# Nanobody substitutions against a Verruc_Plancto-restricted protein

The starting design is a nanobody (VHH) with no reliably predicted position on its target, a Verruc_Plancto-restricted protein from Verrucomicrobiota. All structures and binding effects here are model predictions, and experiments might show something different.

Target sequence: MQKIGFAEALESIVASDTRYQREAYIFLRDALDYTTKQQKKAKGTTVRHVSGPELLDGVRHYALKEFGPMVLTVFDNWGIRSTEDIGHMVFNLINAGIFGKTDEDSIEDFKNIYDFREAFVKPFAPEKKVEAPKHLPAPKTV

Starting nanobody: EVQLVESGGGVVQPGGSLRLSCAASGFPVNSRNMYWYRQAAGIERELIASILRSGTTLYVDSVKGRFTISRDNSENTMYLQMNSLRAEDTGLYYCTALPEDPEEIWEDGGLYWGQGTLVTVSS

Computed backbone of the complex, before any changes:
């Protein structure tokens, strides 16, 4: 039995699929880890398998935790522009033997699950457009 | 309690430099992701720079190469070094910090905010 390290698998994946950066796959592994841990805490039992939508929700929370309002900029630099892109990365990791495969795995589980601007930009934007004051306060005296 | 106090704003000529400071209290400055925002007249606040807990720095394209975010753990202060300033950099600059509890991100608009410090770039 040959053990293939994560770093070695990533080299092969990035060579064959140039859409996504190495860092994006590292993030996705860590996001799955985060998702699994959160589900174990909530359920108190062993998590048998994380579905596509469950992973996508975990990605949303983990990304906000790790990057805050910078998530969209980071994801764009990595080539991730939609939830479907996360699905493509998941399947690359499955095909490389890093992620487990189930009969329930389908790219359709990742299509249009949530909008990135709504998920990563709107939580940090004011609900109303804020007009700048005509005179801005001095930073040291108010 | 978390508090953020910006300073170092002022009037500077185009091409000039300015360093902003953000004194943090209630948490170690290296324990959370922190960010700089700016707001020009008539425009929404915009995220421009971040420094993550790890020390990794990230910038939007409009300031990349000109601005440098850093922090000094001994003074518990974050900085924004602004070089090659342009008229469009004029605005109110805010220091912000990410809550440690993810639930606060969803409930309270996501960040702790300072009061802002004014930067004016004019000839």
């Amino acid at each position: 039995m040959q053990k293939i390290g994560f770093a070695e698998a990533l080299e092969s994946i990035v060579a064959s699929d140039t859409r996504y950066q190495r860092e994006a796959y590292i993030f996705l592994r860590d996001a799955l880890d985060y998702t699994t841990k959160q589900q174990k805490k909530a359920k108190g039992t062993t998590v048998r398998h994380v579905s596509g939508p469950e992973l996508l929700d975990g990605v949303r929370h983990y990304a906000l935790k790790e990057f805050g309002p910078m998530v969209l900029t980071v994801f764009d630099n990595w080539g991730i522009r939609s939830t479907e892109d996360i699905g493509h990365m998941v399947f690359n990791l499955i095909n490389a033997g890093i992620f487990g495969k189930t009969d329930e795995d389908s790219i359709e589980d990742f299509k249009n699950i949530y909008d990135f601007r709504e998920a990563f930009v709107k939580p940090f934007a004011p609900e109303k457009k804020v007009e700048a004051p005509k005179h801005l306060p001095a930073p040291k005296t108010v | 309690e978390v508090q953020l106090v910006e300073s170092g704003g002022g009037v500077v000529q185009p091409g000039g430099s300015l360093r902003l400071s953000c004194a943090a209290s209630g948490f170690p400055v290296n324990s959370r992701n922190m960010y700089w925002y700016r707001q020009a007249a008539g425009i929404e606040r915009e995220l421009i720079a971040s420094i993550l807990r790890s020390g990794t720095t990230l910038y939007v394209d409009s300031v990349k190469g000109r601005f440098t975010i850093s922090r000094d753990n001994s003074e518990n202060t974050m900085y924004l070094q602004m070089n090659s300033l342009r008229a469009e950099d004029t605005g109110l600059y805010y220091c912000t910090a990410l809550p440690e509890d993810p639930e606060e991100i969803w409930e309270d608009g996501g960040l702790y905010w300072g009061q802002g410090t004014l930067v004016t770039v004019s000839s």

Residues are numbered sequentially along each chain, without an antibody numbering scheme. Each step makes one substitution in the parent sequence, meaning the best nanobody so far, and is judged against it.

## Step 1: Trp106Leu

Trp106Leu, in the binding loop CDR3, is predicted to stabilize the complex and is carried forward. The nanobody now has a defined position, with Leu106 against the target's helical residues His61, Leu64 and Pro123. Leucine may fit this largely nonpolar patch more easily than the bulky tryptophan ring.

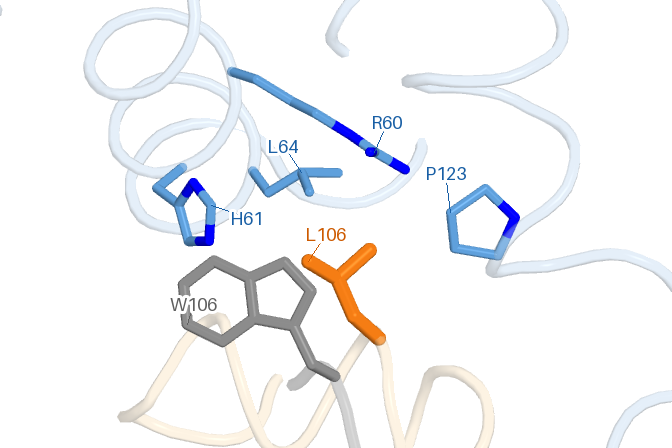
Trp106Leu, with the old side chain in gray, the new one in orange, and target Arg60, His61, Leu64 and Pro123 in blue. The close-ups each come from a single predicted structure, whose polar contacts are dashed; a bond that most other predictions lack is treated as absent in the text.

## Step 2: Glu100Asp

Glu100Asp in CDR3 leaves predicted binding essentially unchanged, so the parent sequence stays. The nanobody shifts, but either acidic side chain only grazes target Lys65, which may be why its length matters little.

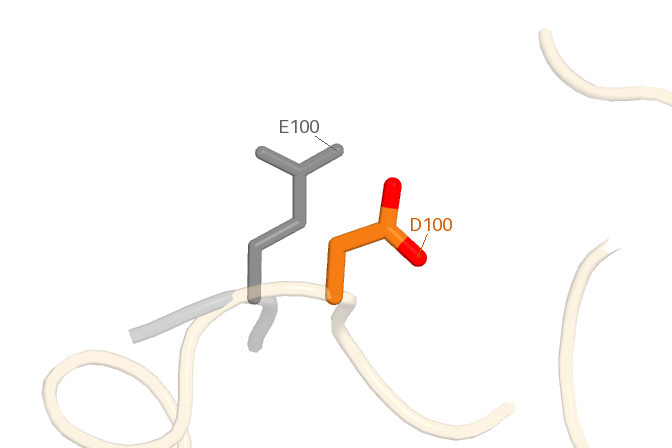
Glu100Asp, with no target residue near enough to be drawn.

## Step 3: Asn33Val

With Asn33Val in CDR1, predicted binding is reduced, and asparagine stays. Its hydrogen bond to the backbone of target Glu66 gives way to faint contact with Lys65 and Glu66. The nanobody moves, so that its Arg53 hydrogen-bonds to the backbone of target Lys65 and its Glu103 meets target His61. These mixed changes do not clearly explain the result.

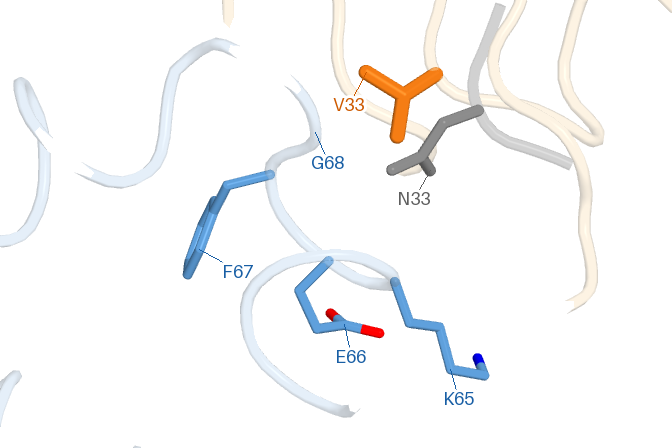
Asn33Val beside target Lys65, Glu66, Phe67 and Gly68.

## Step 4: Asp108Glu

The predicted effect of Asp108Glu in CDR3 is neutral, and it is not kept. Aspartate has no consistent partner, and the longer glutamate just reaches target Lys128, suggesting a peripheral position.

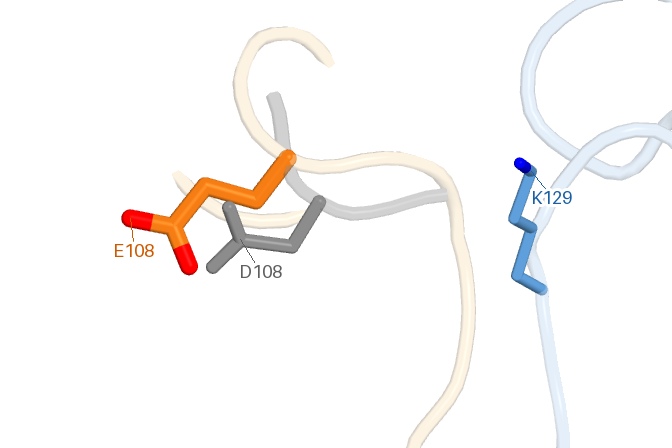
Asp108Glu with target Lys129.

## Step 5: Leu52Tyr

Leu52Tyr in CDR2 is predicted to destabilize the complex and is dropped. Leucine rests against target Phe67, whereas the tyrosine variant cannot be placed reliably. A larger, rigid ring with a polar tip may fit this hydrophobic contact poorly.

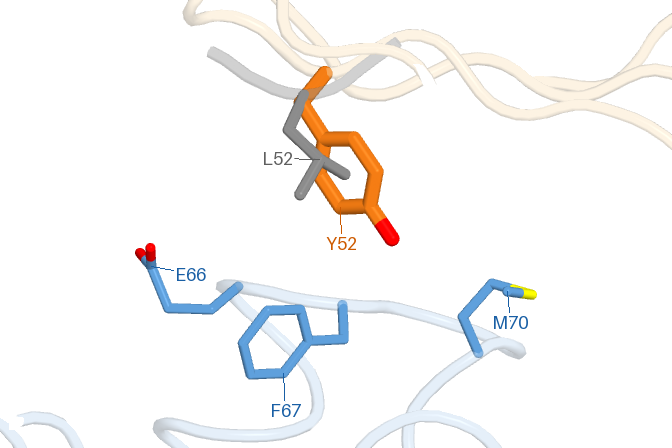
Leu52Tyr near target Glu66, Phe67 and Met70.

## Step 6: Asn33Tyr

For Asn33Tyr in CDR1, the predicted effect is strongly negative, so the parent sequence stands. Asparagine hydrogen-bonds to the backbone of target Glu66, but with tyrosine no dependable binding arrangement emerges. There may be too little room for a ring so near the target's main chain.

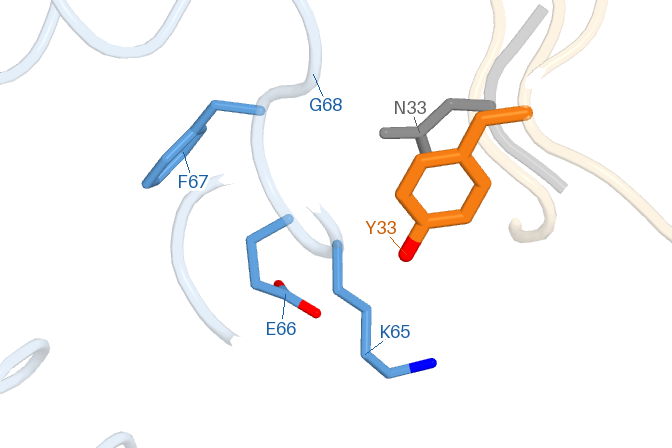
Asn33Tyr with target Lys65, Glu66, Phe67 and Gly68.

## Step 7: Pro102Val

Pro102Val in CDR3 improves predicted binding and joins the parent sequence. Both residues lie against target His61 and Lys65, and nanobody Glu103 loses a hydrogen bond to His61, so the contacts alone do not explain the gain. Valine may fit more snugly, or it may relieve the constraint that proline puts on the loop.

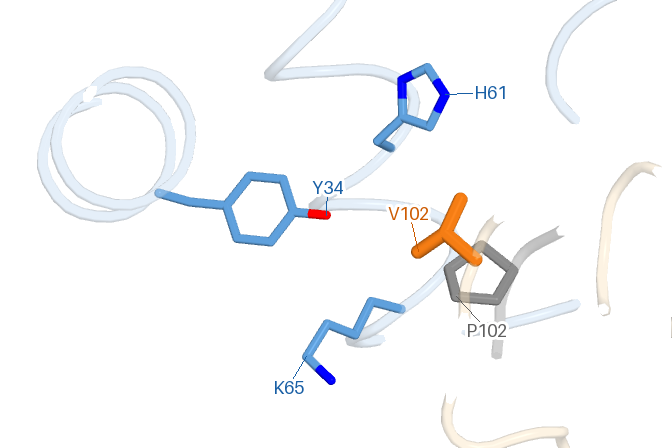
Pro102Val alongside target Tyr34, His61 and Lys65.

## Step 8: Ser50Trp

Ser50Trp in CDR2 reduces predicted binding and is set aside. Serine hardly reaches target Met70, while tryptophan presses against it. More contact need not help: accommodating the large ring may cost more than the contact returns.

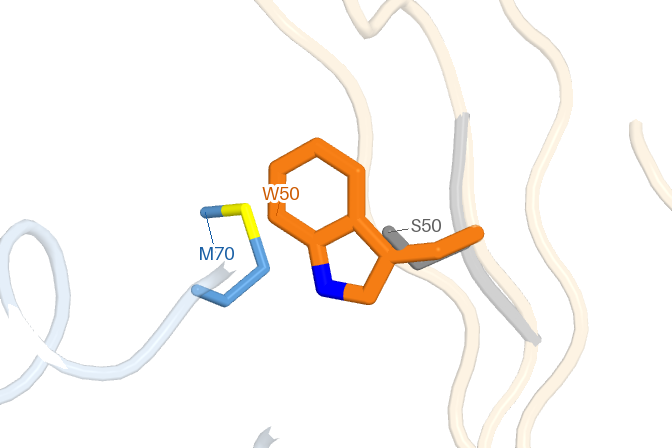
Ser50Trp and target Met70, with the old nanobody superimposed on the new pose.

## Step 9: Gly110Thr

The predicted effect of Gly110Thr in CDR3 is negative, and glycine remains. Glycine makes a main-chain hydrogen bond with the backbone of target Pro123, whereas threonine only brushes Pro123 and Phe124. Nanobody Leu106 also loses contact with Pro123. Having no side chain probably lets glycine bring the two backbones together.

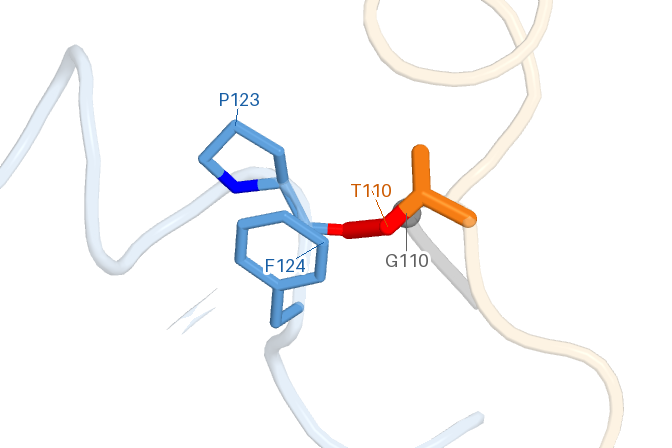
Gly110Thr next to target Pro123 and Phe124.

## Step 10: Gly110Ile

Gly110Ile is predicted to destabilize the complex and is not kept. The backbone hydrogen bond again gives way to marginal contact with target Pro123. As the nanobody shifts, its Tyr37 meets target Pro69, but its Leu106 leaves Pro123. Polar and nonpolar branched residues both fare worse here, which points to shape as the problem.

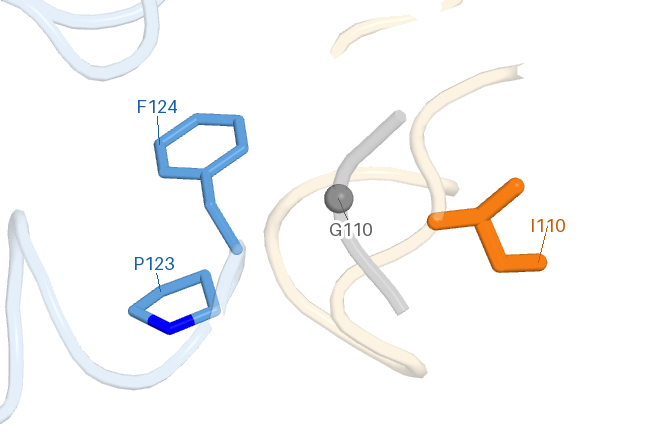
Gly110Ile next to target Pro123 and Phe124.

## Step 11: Val102Thr

With Val102Thr in CDR3, predicted binding is reduced, so valine stays. Contact with target His61 and Lys65 persists, though the nanobody moves and its framework Leu118 separates from target Pro137. Threonine resembles valine with a hydroxyl in place of one methyl, so the cost may come from partly burying a polar group.

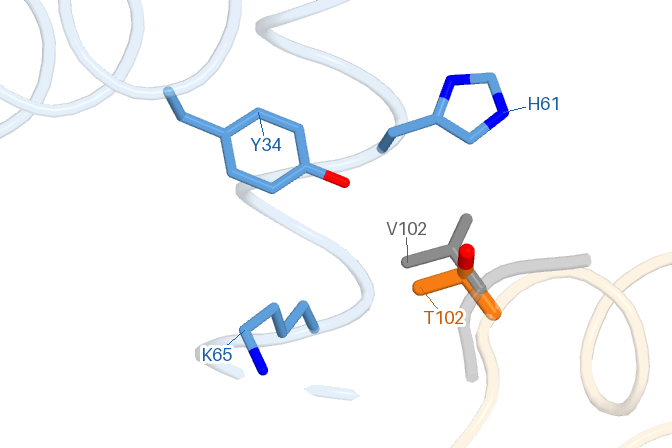
Val102Thr with target Tyr34, His61 and Lys65.

## Step 12: Leu98Lys

Leu98Lys in CDR3 has a negative predicted effect and is dropped. Leucine nestles against target Gly68 and Phe124, while lysine instead hydrogen-bonds to the backbone of target Lys65. The nanobody repositions, bringing its Tyr37 onto target Pro69 and its Arg53 away from the similarly charged Lys65. These gains apparently cannot repay the lost hydrophobic packing.

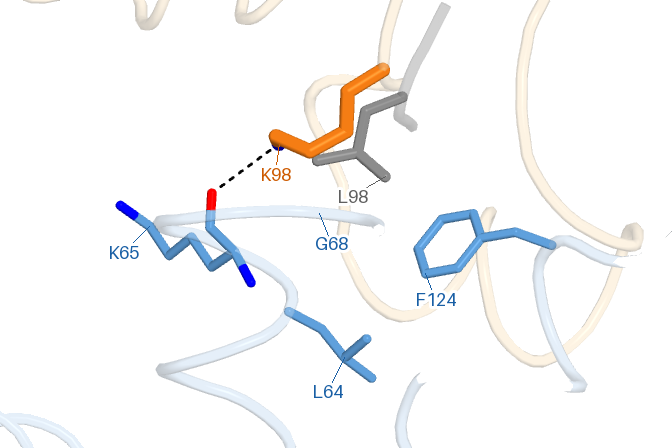
Leu98Lys among target Leu64, Lys65, Gly68 and Phe124.

## Step 13: Leu98Glu

Leu98Glu greatly reduces predicted binding, and leucine stays. In place of the fit against target Gly68 and Phe124, there is no trustworthy placement at all. Stripping water from a carboxylate is probably costly at this nonpolar spot.

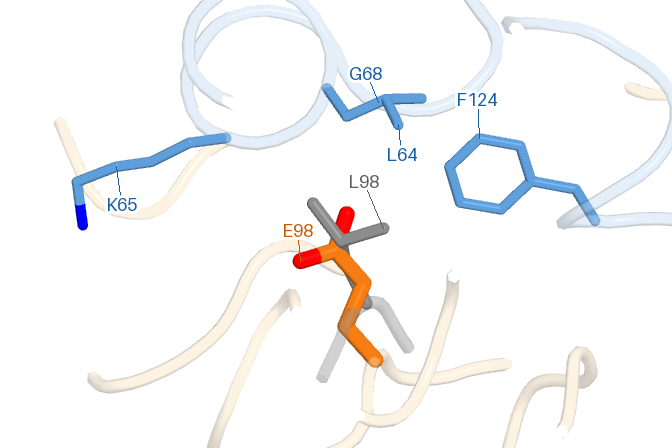
Leu98Glu among target Leu64, Lys65, Gly68 and Phe124.

## Step 14: Leu98Arg

Leu98Arg is predicted to destabilize the complex severely and is also dropped. The nanobody's position is again uncertain. With both signs of charge disfavored, the surface formed by target Gly68 and Phe124 appears to need a hydrophobic partner.

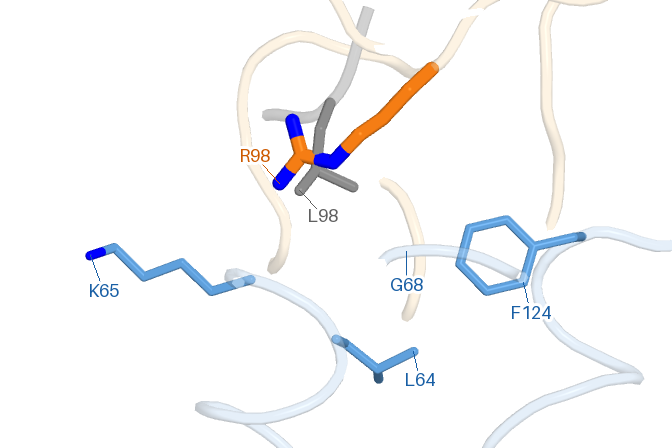
Leu98Arg among target Leu64, Lys65, Gly68 and Phe124.

## Step 15: Asn33Pro

For Asn33Pro in CDR1, the predicted effect is positive, and proline enters the parent sequence. The nanobody shifts, and the hydrogen bond to the backbone of target Glu66 is replaced by light contact with Lys65 and Glu66. Valine makes the same light contacts yet fares worse, so they cannot explain the gain. Proline's compact ring may hold the loop in a favorable shape.

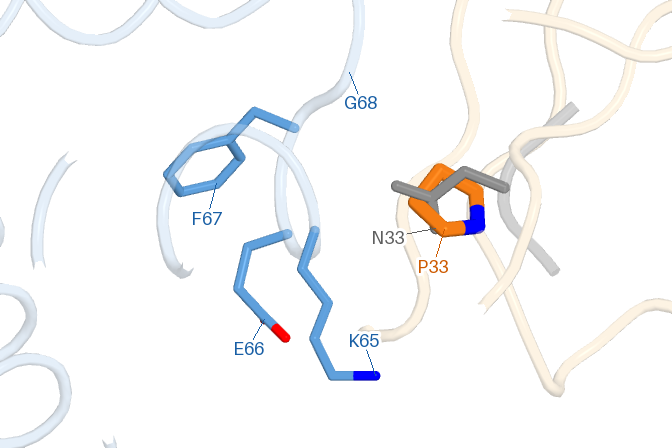
Asn33Pro beside target Lys65, Glu66, Phe67 and Gly68.

## Step 16: Leu111Val

Leu111Val in CDR3 reduces predicted binding, so leucine is retained. Leucine spans target Pro69, in a loop, and Phe124, in a helix. In the shifted complex valine reaches only Phe124, and it is probably too short to bridge the two.

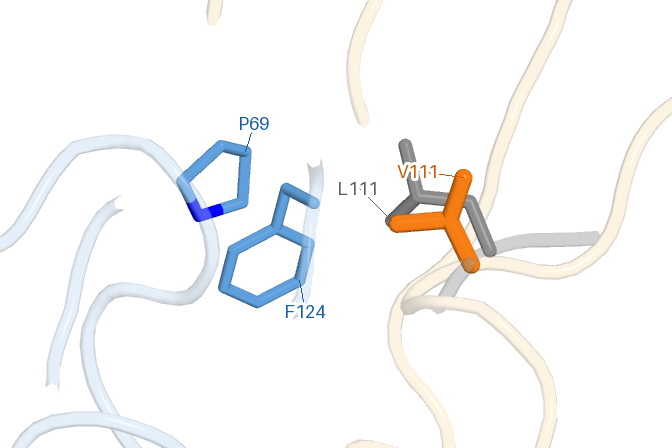
Leu111Val with target Pro69 and Phe124.

## Step 17: Pro33Glu

Pro33Glu in CDR1 has a strongly negative predicted effect, and proline stays. Proline skims target Lys65 and Glu66, and glutamate only Glu66, a small difference for so large an effect. Repulsion between the two glutamates and a looser loop are both plausible causes.

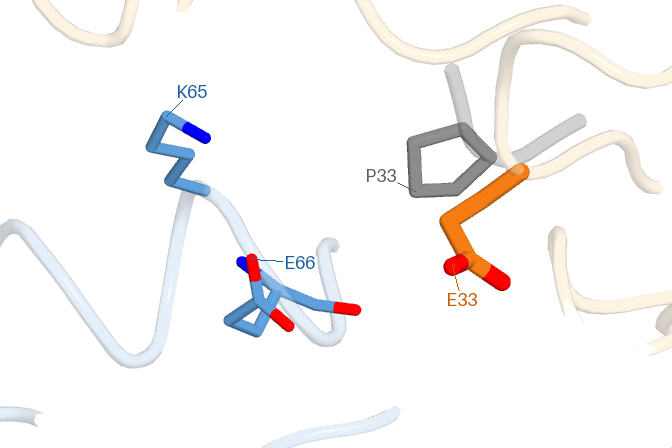
Pro33Glu near target Lys65 and Glu66.

## The resulting design

The best design combines Asn33Pro, Pro102Val and Trp106Leu. Its predicted binding is far better than that of the starting design, and its interface is modelled with moderate confidence.

Final nanobody: EVQLVESGGGVVQPGGSLRLSCAASGFPVNSRPMYWYRQAAGIERELIASILRSGTTLYVDSVKGRFTISRDNSENTMYLQMNSLRAEDTGLYYCTALPEDVEEILEDGGLYWGQGTLVTVSS

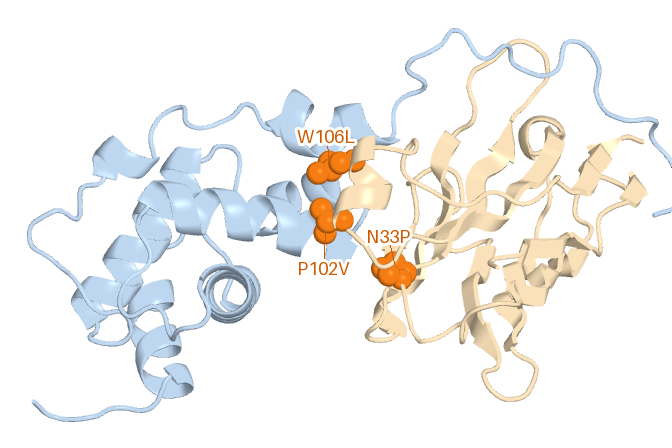
The whole final complex, with the target in pale blue, the nanobody in pale orange, and the side chains that differ from the start as orange spheres.

## What this target wants from a binder

The predictions favor a mostly hydrophobic interface built on medium-sized aliphatic side chains. In CDR3, Leu98, Ile105 and Leu111 gather around target Phe124, with Leu98 also reaching target Lys65 and Gly68, and Leu111 reaching Pro69. Nanobody Val102 covers target His61 and Lys65, while Leu106 meets target Leu64 and Pro123.

A second patch pairs nanobody Tyr35, Leu47, Leu52 and Leu58 with the surface of target Phe67, Pro69 and Met70, and Tyr35 hydrogen-bonds to the Phe67 backbone. Nanobody Arg53 forms a salt bridge with target Glu66, although it lies near the positive Lys65. Of these nanobody positions only 52 is varied, so the roles of the others rest on the modelled structure alone.

Among the variants compared, the predictions prefer leucine at nanobody positions 52, 98, 106 and 111, valine at 102, glycine at 110 and proline at 33. Exchanging one acid for the other at 100 or 108 matters little. They disfavor charge at 98, large aromatics at 33, 50, 52 and 106, valine or glutamate at 33, threonine at 102, branched side chains at 110, and a shorter side chain at 111.